# Tuning a minibinder against flavodoxin

Flavodoxin target: MDILVGYATAHGSTREIAERLATKLSEAGLKAEARSMETVDDADAYNAFVLGSAVHGQTWLDSAKDFIRHNLDILGSRPVWIFSVGMPGALRGPWKRMADKEIPVIVESLPGDLSYQDHRLFSGVVGRDQLPVTGRILFHLLGGRFGDYRDWDAIDSWASGIADGLARG

Starting minibinder, 84 residues: QEPASEEALYRAYRRLRREARRSRRSGFDAHRELIKALLRVALGNRGVSPGERRYFARILRYLQAGDDESAEQAIFAYFSQYVD

This is the structural model for those sequences.
């Protein structure tokens, strides 16, 4: 079973999630590798897909959407899991409800009518060096906190579920 | 230029925070006015990118209209650009 863990990342943190997923799937006895989706021109070589992207403006990065668009037939005929990386862990109070509203918008923005087994929204990294000055001031005013919000236990648990799903199918 | 823009923004922020304290405004109302003032300063500054300018203008319009839900959604969309 050859599994592509395809990712699109702005600053590398989403790549690290994909690499962790590939590691956990490999520990379960599957042949998984993490690759940037923009480098993949050989999707037909894989039997299953785990695809994920950082979310900017409630949509996946362009390279991730291009990959899906170019490979719709392959993805439609093989098992697919998808994950999105946003900032629900960085949010508090009323802002936390905004993350739940984001999931349907993200999925509706994906090309075609992609069939997938499961979708997860993971928290990513909110780095201080990434925000412009105005953004840093605004983030502070709203009670936001910079940091690494990745929940590695949740990521590992999801990988186990994927491995179980592939064993049954 | 970016250094001048940063110092001007921080000066505006500090001044507006002092004024909010003096007016004895509290909670969300104080933050709303600080956000509006910050965005007005940012929108007058050439150092702000066209993409940021578009988001800031939208946020400011919603806040001026009292549509806090739309303002919050636009703020969330702005920050999502910097998450990975």
């Amino acid at each position: 079973m050859d599994i592509l863990v395809g990712y699109a990342t702005a600053h590398g943190s989403t790549r690290e999630i994909a690499e962790r997923l590939a590691t956990k799937l490999s520990e379960a006895g599957l042949k998984a590798e993490a690759r940037s989706m923009e480098t993949v021109d050989d999707a037909d070589a894989y039997n299953a897909f785990v695809l994920g992207s950082a979310v900017h403006g409630q949509t996946w990065l362009d390279s991730a959407k291009d990959f899906i668009r170019h490979n719709l037939d392959i993805l439609g005929s093989r098992p697919v899991w998808i994950f999105s990386v946003g900032m629900p862990g960085a949010l508090r109070g009323p802002w936390k409800r905004m993350a739940d509203k984001e999931i349907p918008v993200i999925v509706e923005s994906l090309p075609g009518d992609l069939s997938y087994q499961d979708h997860r929204l993971f928290s990513g990294v909110v780095g201080r060096d990434q925000l412009p000055v105005t953004g840093r001031i605004l983030f502070h005013l709203l009670g936001g906190r910079f940091g690494d919000y990745r929940d590695w236990d949740a990521i590992d648990s999801w990988a186990s579920g994927i491995a179980d799903g592939l064993a049954r199918g | 230029q970016e250094p001048a823009s940063e110092e001007a923004l921080y000066r505006a922020y500090r001044r507006l925070r002092r004024e909010a304290r003096r007016s004895r405004r509290s909670g969300f109302d104080a933050h709303r006015e600080l956000i509006k003032a910050l965005l007005r300063v940012a929108l007058g500054n050439r150092g702000v990118s066209p993409g940021e300018r578009r988001y800031f203008a939208r946020i400011l319009r919603y806040l001026q209209a009292g549509d806090d839900e739309s303002a919050e959604q636009a703020i969330f969309a702005y920050f999502s650009q910097y998450v990975d």

The site had two parts. Binder helices 1, 2 and 4 lay against a largely hydrophobic target helix spanning V133 to L142, with helix 4 also reaching target M87 and M98. The binder's C-terminal tail ran past target H56 to the loop and helix start at T9–T14.

All structures and binding effects described here are computed predictions, and none was measured. Each trial was built on, and compared with, the incumbent, the best design up to that point. Mutations always refer to the binder.

## Trial 1: E52R + F56T + I75V

E52 had packed on target P132, F56 on T134, and I75 on W95 and L142. The variant ranked lower and was dropped. V75 kept its partners, but R52 only grazed the target and T56 lost steady contact. Reduced cover around target P132 and T134 was a plausible cause.

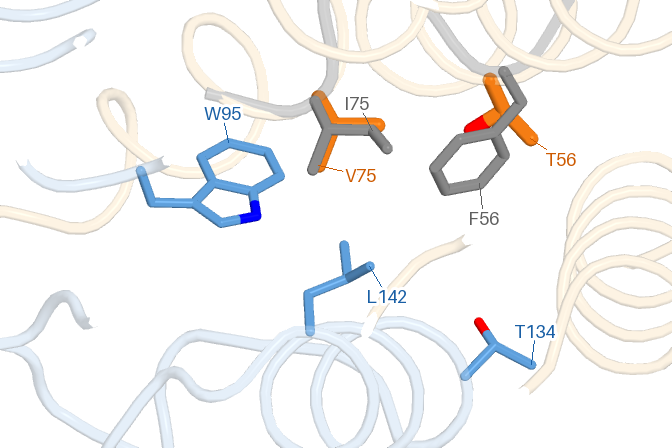
I75V and F56T near target W95, T134 and L142, with old side chains gray, new ones orange and target residues blue. These views use one predicted model apiece and draw its polar contacts as dashes; the text follows the consensus of the predictions, so the two can differ.

## Trial 2: Y82F

Y82, at the end of helix 4, had rested on target Q130, L131 and P132. The ranking held level, so the starting design remained the incumbent. Phenylalanine touched the same residues, suggesting that the hydroxyl contributed little.

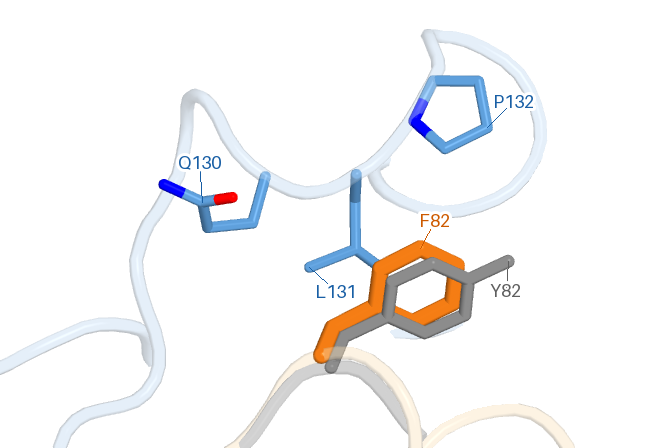
Y82F beside target Q130, L131 and P132.

## Trial 3: I35R + L38M + Y55D

In helix 2, I35 had met target L138, and L38 had met T134, I137 and L138; Y55 in helix 3 barely reached G57. The modelled interface was about as good as before, and nothing was kept. R35 packed on target L142 and M38 on L138 and L141, while D55 made no lasting contact. New salt bridges from binder E6 may have offset packing lost elsewhere.

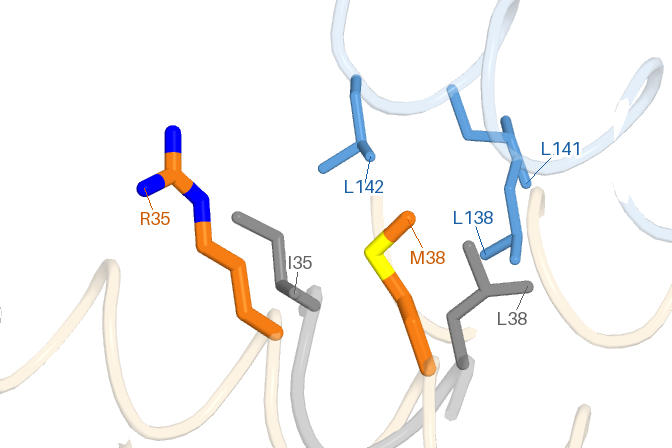
L38M and I35R near target L138, L141 and L142, with the old binder laid onto the new pose.

## Trial 4: D84N

The terminal D84 had hydrogen-bonded to target T9 and T14 and to the backbone from A10 to S13. The modelled interface improved, and this variant became the incumbent. N84 held the loop largely through its own backbone, packed on target A54, V85 and G124, and bonded to the backbone of V85, G86 and V125. A neutral amide, which both donates and accepts hydrogen bonds, probably suited this pocket better than a carboxylate.

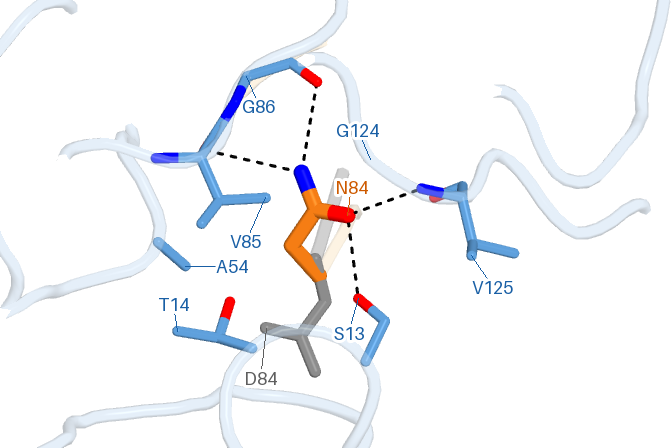
D84N among target S13, T14, A54, V85, G86, G124 and V125.

## Trial 5: Y55E + A77S + F79W

Y55 and A77 had skimmed target G57, while F79 sat among M87, L91, L131, L138, F139 and L142. With no appreciable change in rank, the incumbent stayed. E55 lost contact and S77 remained marginal. W79 kept much of the packing, reached target W95 and bonded to the G135 backbone, so the pocket apparently tolerated a larger ring.

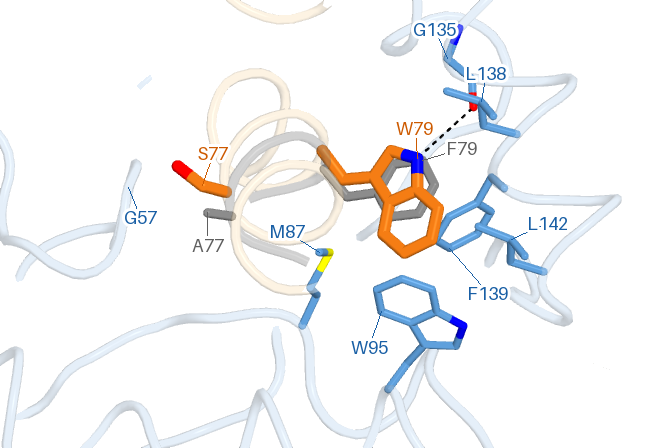
F79W and A77S with target G57, M87, W95, G135 and F139.

## Trial 6: E6A + L38R + Q81L

E6 had packed on target V133 and formed a salt bridge with R136. L38 had touched target I137 and L138, and Q81 had held H56. The modelled interface deteriorated sharply, and the set was discarded. L81 preserved the H56 contacts, but A6 disengaged and R38 brought a charge against hydrophobic side chains. Either of those last two changes could have been costly.

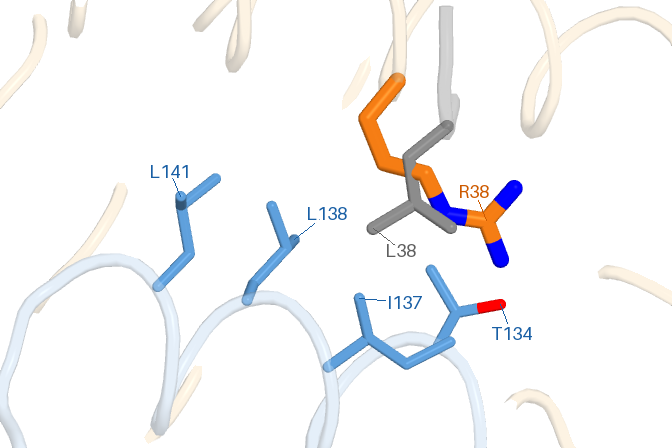
L38R against target T134, I137, L138 and L141.

## Trial 7: L34N + F76A + S80P

L34 had packed on target L141, F76 had spanned M87, L91, W95, A99 and E102, and S80 had bonded to the G57 backbone. This variant ranked far lower and was rejected. N34 scarcely reached target L141, A76 touched only M98, and P80 traded the hydrogen bond for packing on M87. Lost hydrophobic bulk and a proline inside helix 4 were both likely liabilities.

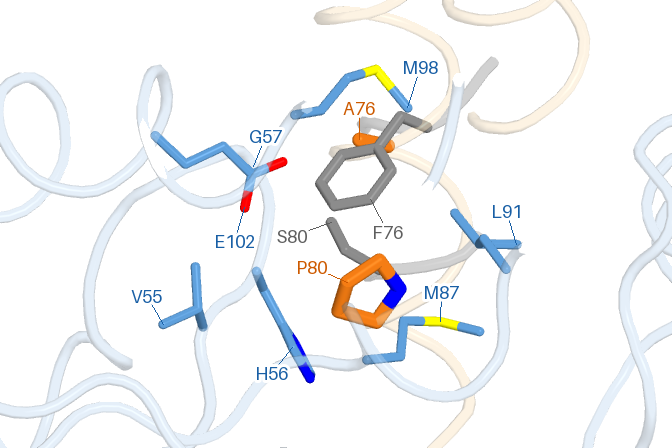
F76A and S80P near target G57, M87, L91, M98 and E102.

## Trial 8: Y10I + Q81E + Y82S

Y10 had covered target V133 and I137, Q81 had held H56, and Y82 had packed on L131 and P132 while its backbone bonded to H11. The incumbent survived, as the variant ranked lower. I10 only brushed its partners, E81 lost the backbone bond to target H56, and S82 lost P132. Removing the aromatic rings probably left the target less well covered.

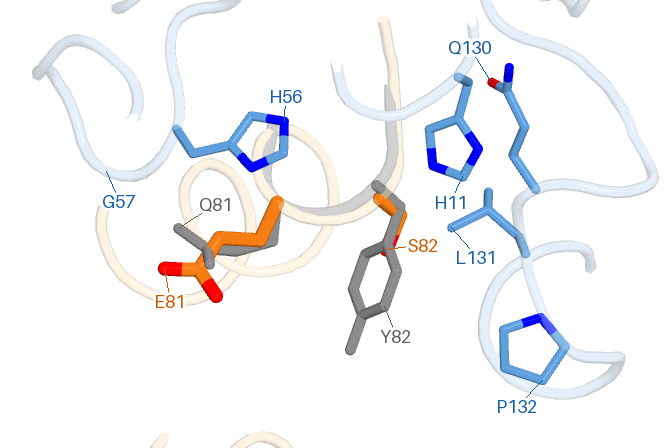
Y82S and Q81E near target H11, H56, L131 and P132.

## Trial 9: V83L

V83, in the tail, had packed on target M87 and V126 and bonded through its backbone to H56. The rank was essentially unchanged, and valine stayed. Leucine retained those contacts and added target Q130, with no evident predicted benefit.

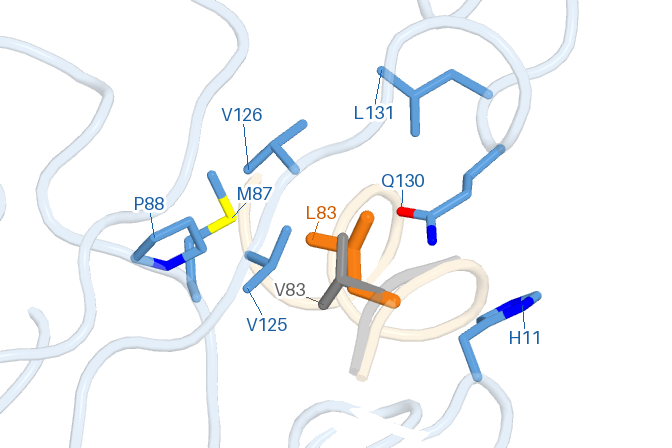
V83L beside target M87, V126 and Q130.

## Trial 10: H31R + F79L + Q81L

H31 in helix 2 had bonded to the backbone of target L141, F79 had filled the pocket around M87 and F139, and Q81 had held H56. The variant ranked higher, and all three mutations entered the incumbent. R31 added packing on target L141, L79 fitted against M87, L131, G135 and F139, and L81 kept the H56 contacts. Binder E69 also gained a salt bridge to target R97. No mutation could be credited alone, but Q81L now seemed an unlikely main cause of the drop in trial 6.

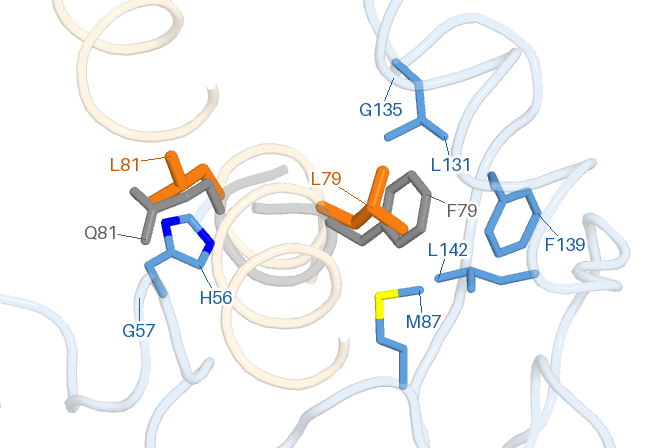
F79L and Q81L with target H56, M87, L131, G135 and F139.

## Trial 11: Y13D + F76M + N84D

Y13 had packed on target I137 and L141, F76 on M87, M98 and E102, and N84 on A54, V85 and G124. The modelled interface deteriorated, so none was retained. D13 exchanged its packing for a hydrogen bond to target H140, and M76 shifted toward W95 and A99. D84 returned to the loop and vacated the pocket; given trial 4, this reversal probably contributed.

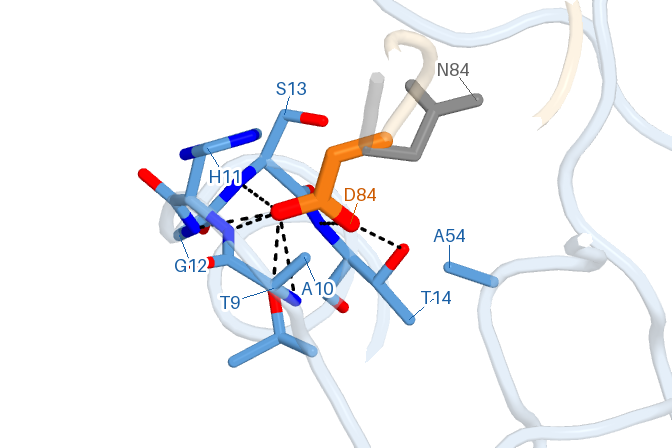
N84D beside target T9 to T14 and A54.

## Trial 12: I35Y + I75L + F76S

I35 had touched target L138, I75 had touched L138 and L142, and F76 had lain across M87, M98 and E102. A much lower rank ruled the set out. Y35 moved to target L141, L75 kept its partners, and S76 reached only W95. As in trial 7, a small residue at 76 seemed unable to cover this patch.

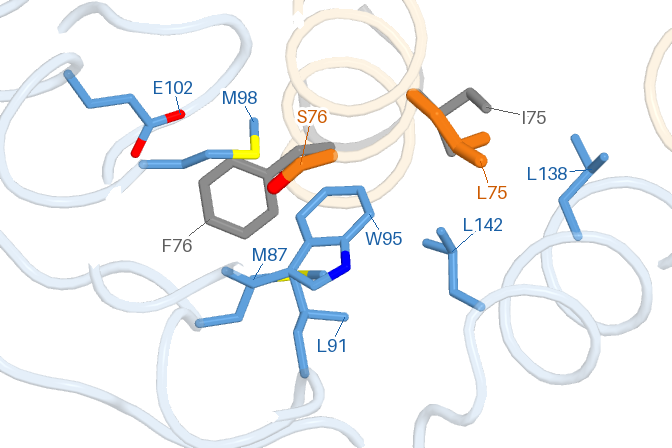
F76S and I75L near target M87, W95, M98, L138 and L142.

## Trial 13: F56L + A77G + Y78L

F56 had packed on target T134 and Y78 on G135 and L138, while A77 skirted G57 and Q58. The variant ranked below the incumbent and was set aside. Both leucines barely reached the target, and G77 remained peripheral. The rings had probably supplied necessary reach, and glycine may also have loosened helix 4.

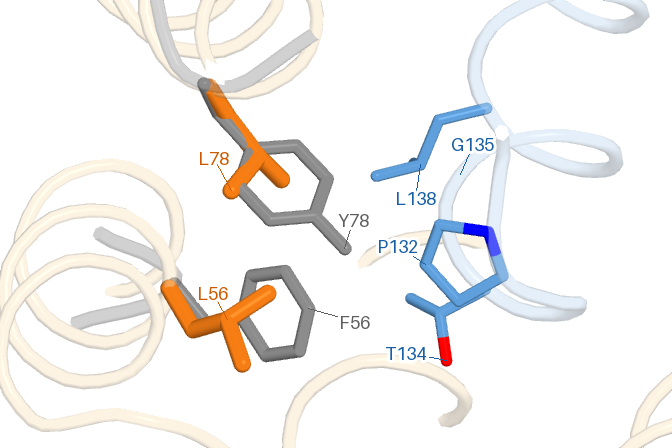
Y78L and F56L near target T134, G135 and L138.

## Trial 14: E52K + A77Q + Y78I

E52 had made glancing contact with target P132, as had A77 with G57 and Q58; Y78 had packed on G135 and L138. The modelled interface deteriorated markedly, leaving the incumbent in place. Q77 gained packing and a hydrogen bond to target Q58, but K52 and I78 disengaged, and binder L79 lost target M87 and L131. Removing the ring at 78 may have unsettled its neighbour too.

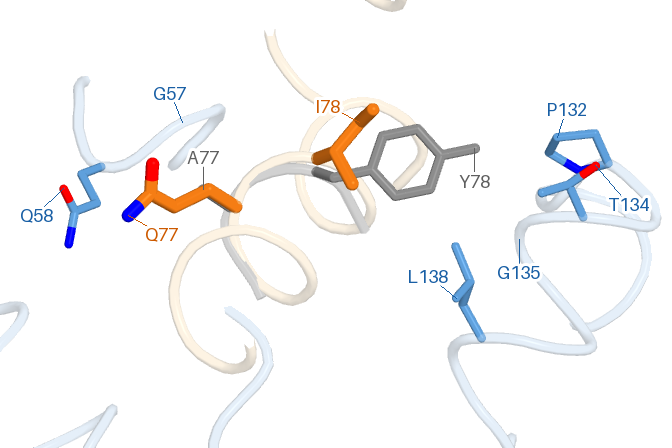
A77Q and Y78I near target G57, Q58, G135 and L138.

## Trial 15: Y82F

Y82 still packed on target L131 and P132, with a backbone bond to H11. The two designs ranked about equally, and tyrosine stayed. F82 reproduced these contacts, again suggesting a dispensable hydroxyl.

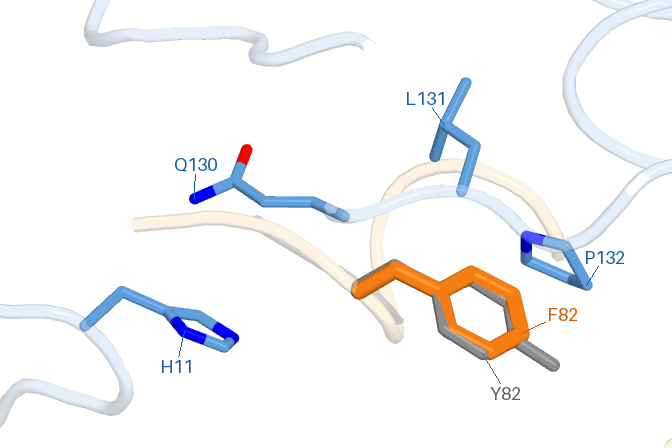
Y82F among target H11, Q130, L131 and P132.

## Trial 16: E7R + D68Y + Y82F

Neither E7 in helix 1 nor D68 in helix 4 had steadily touched the target, whereas Y82 met target H11, L131 and P132. The modelled interface improved, making this variant the incumbent. R7 and Y68 also lacked steady contact, and F82 kept the same partners. Since Y82F alone had been neutral, the gain presumably depended on one or both of the other mutations, but the contacts did not explain it.

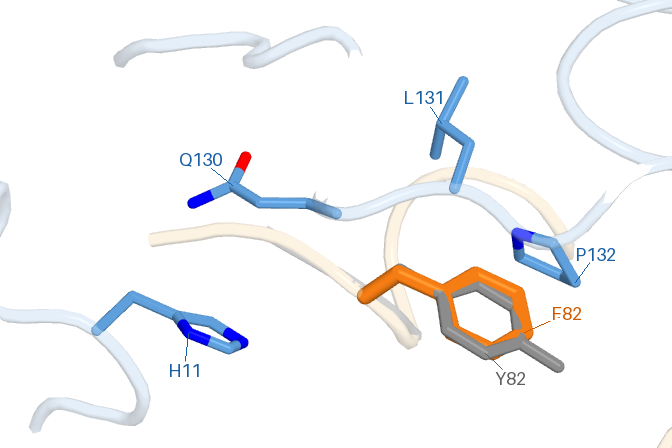
Y82F next to target H11, L131 and P132.

## Trial 17: V83L

V83 had packed on target V126 and bonded through its backbone to H56. The ranking hardly moved, and the mutation was not kept. L83 additionally reached target M87 and Q130, but as in trial 9, wider contact brought no predicted advantage.

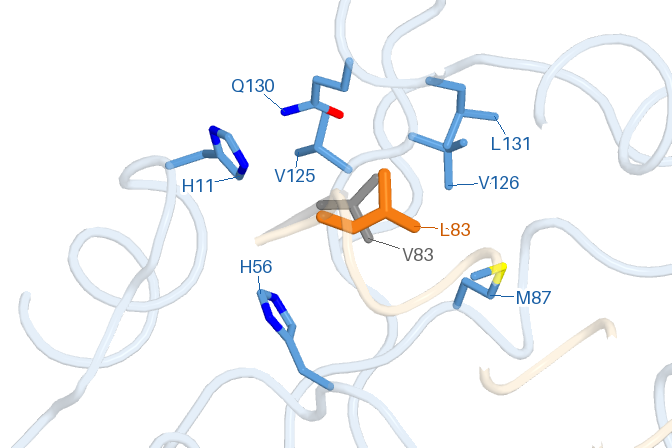
V83L near target H56, M87, V126 and Q130.

## Trial 18: L9T + I35L + F76R

L9 had grazed target V133 and T134, I35 had packed on L138 and L141, and F76 on M87, L91 and M98. The variant ranked lower and was dropped. T9 stayed marginal and L35 lost target L138. R76 formed a salt bridge with target E102 and bonded to the P88 backbone, but left M87 and L91. The polar gains apparently did not repay the lost packing.

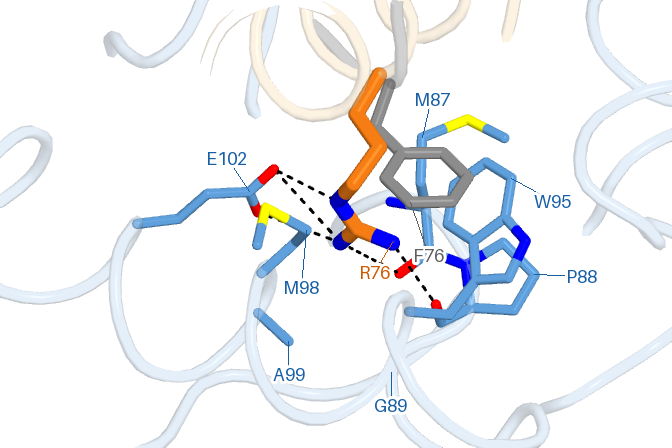
R76, replacing F76, among target M87, P88, M98, A99 and E102.

## The final design

The best design came from trial 16 and carried E7R + H31R + D68Y + F79L + Q81L + Y82F + D84N. It ranked far higher than the start, with a confidently predicted interface.

Final sequence: QEPASERALYRAYRRLRREARRSRRSGFDARRELIKALLRVALGNRGVSPGERRYFARILRYLQAGDYESAEQAIFAYLSLFVN

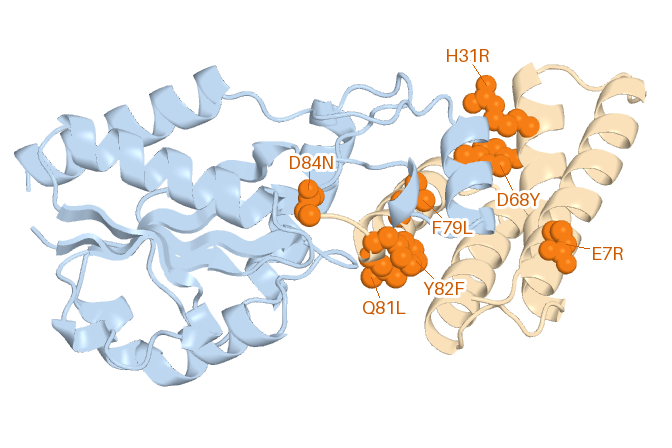
The final complex, with the target pale blue, the binder pale orange and side chains that differ from the start as orange spheres.

## What the predictions favor

The clearest preference was for asparagine over aspartate at binder position 84, linking the target's T9–T14 loop to the pocket at A54, V85 and G124. Binder residues 80–83 supported it with backbone hydrogen bonds to target H56 and H11.

Helix 4 carried much of the packing. The predictions favored phenylalanine at 76 over target M87, L91 and M98, tyrosine at 78 against G135 and L138, and either ring at 82 on L131 and P132. Position 79 accepted hydrophobic side chains from leucine to tryptophan, and 83 accepted valine or leucine. Binder Y13, R31, L34, I35, L38 and F56 covered the target helix from T134 to L141.

The changes to avoid were replacing the rings at 56, 76, 78 and 82 with smaller or non-aromatic residues, placing charge at 13 or 38, and putting proline at 80. These cautions remain inferences, because each change was tested only alongside other mutations.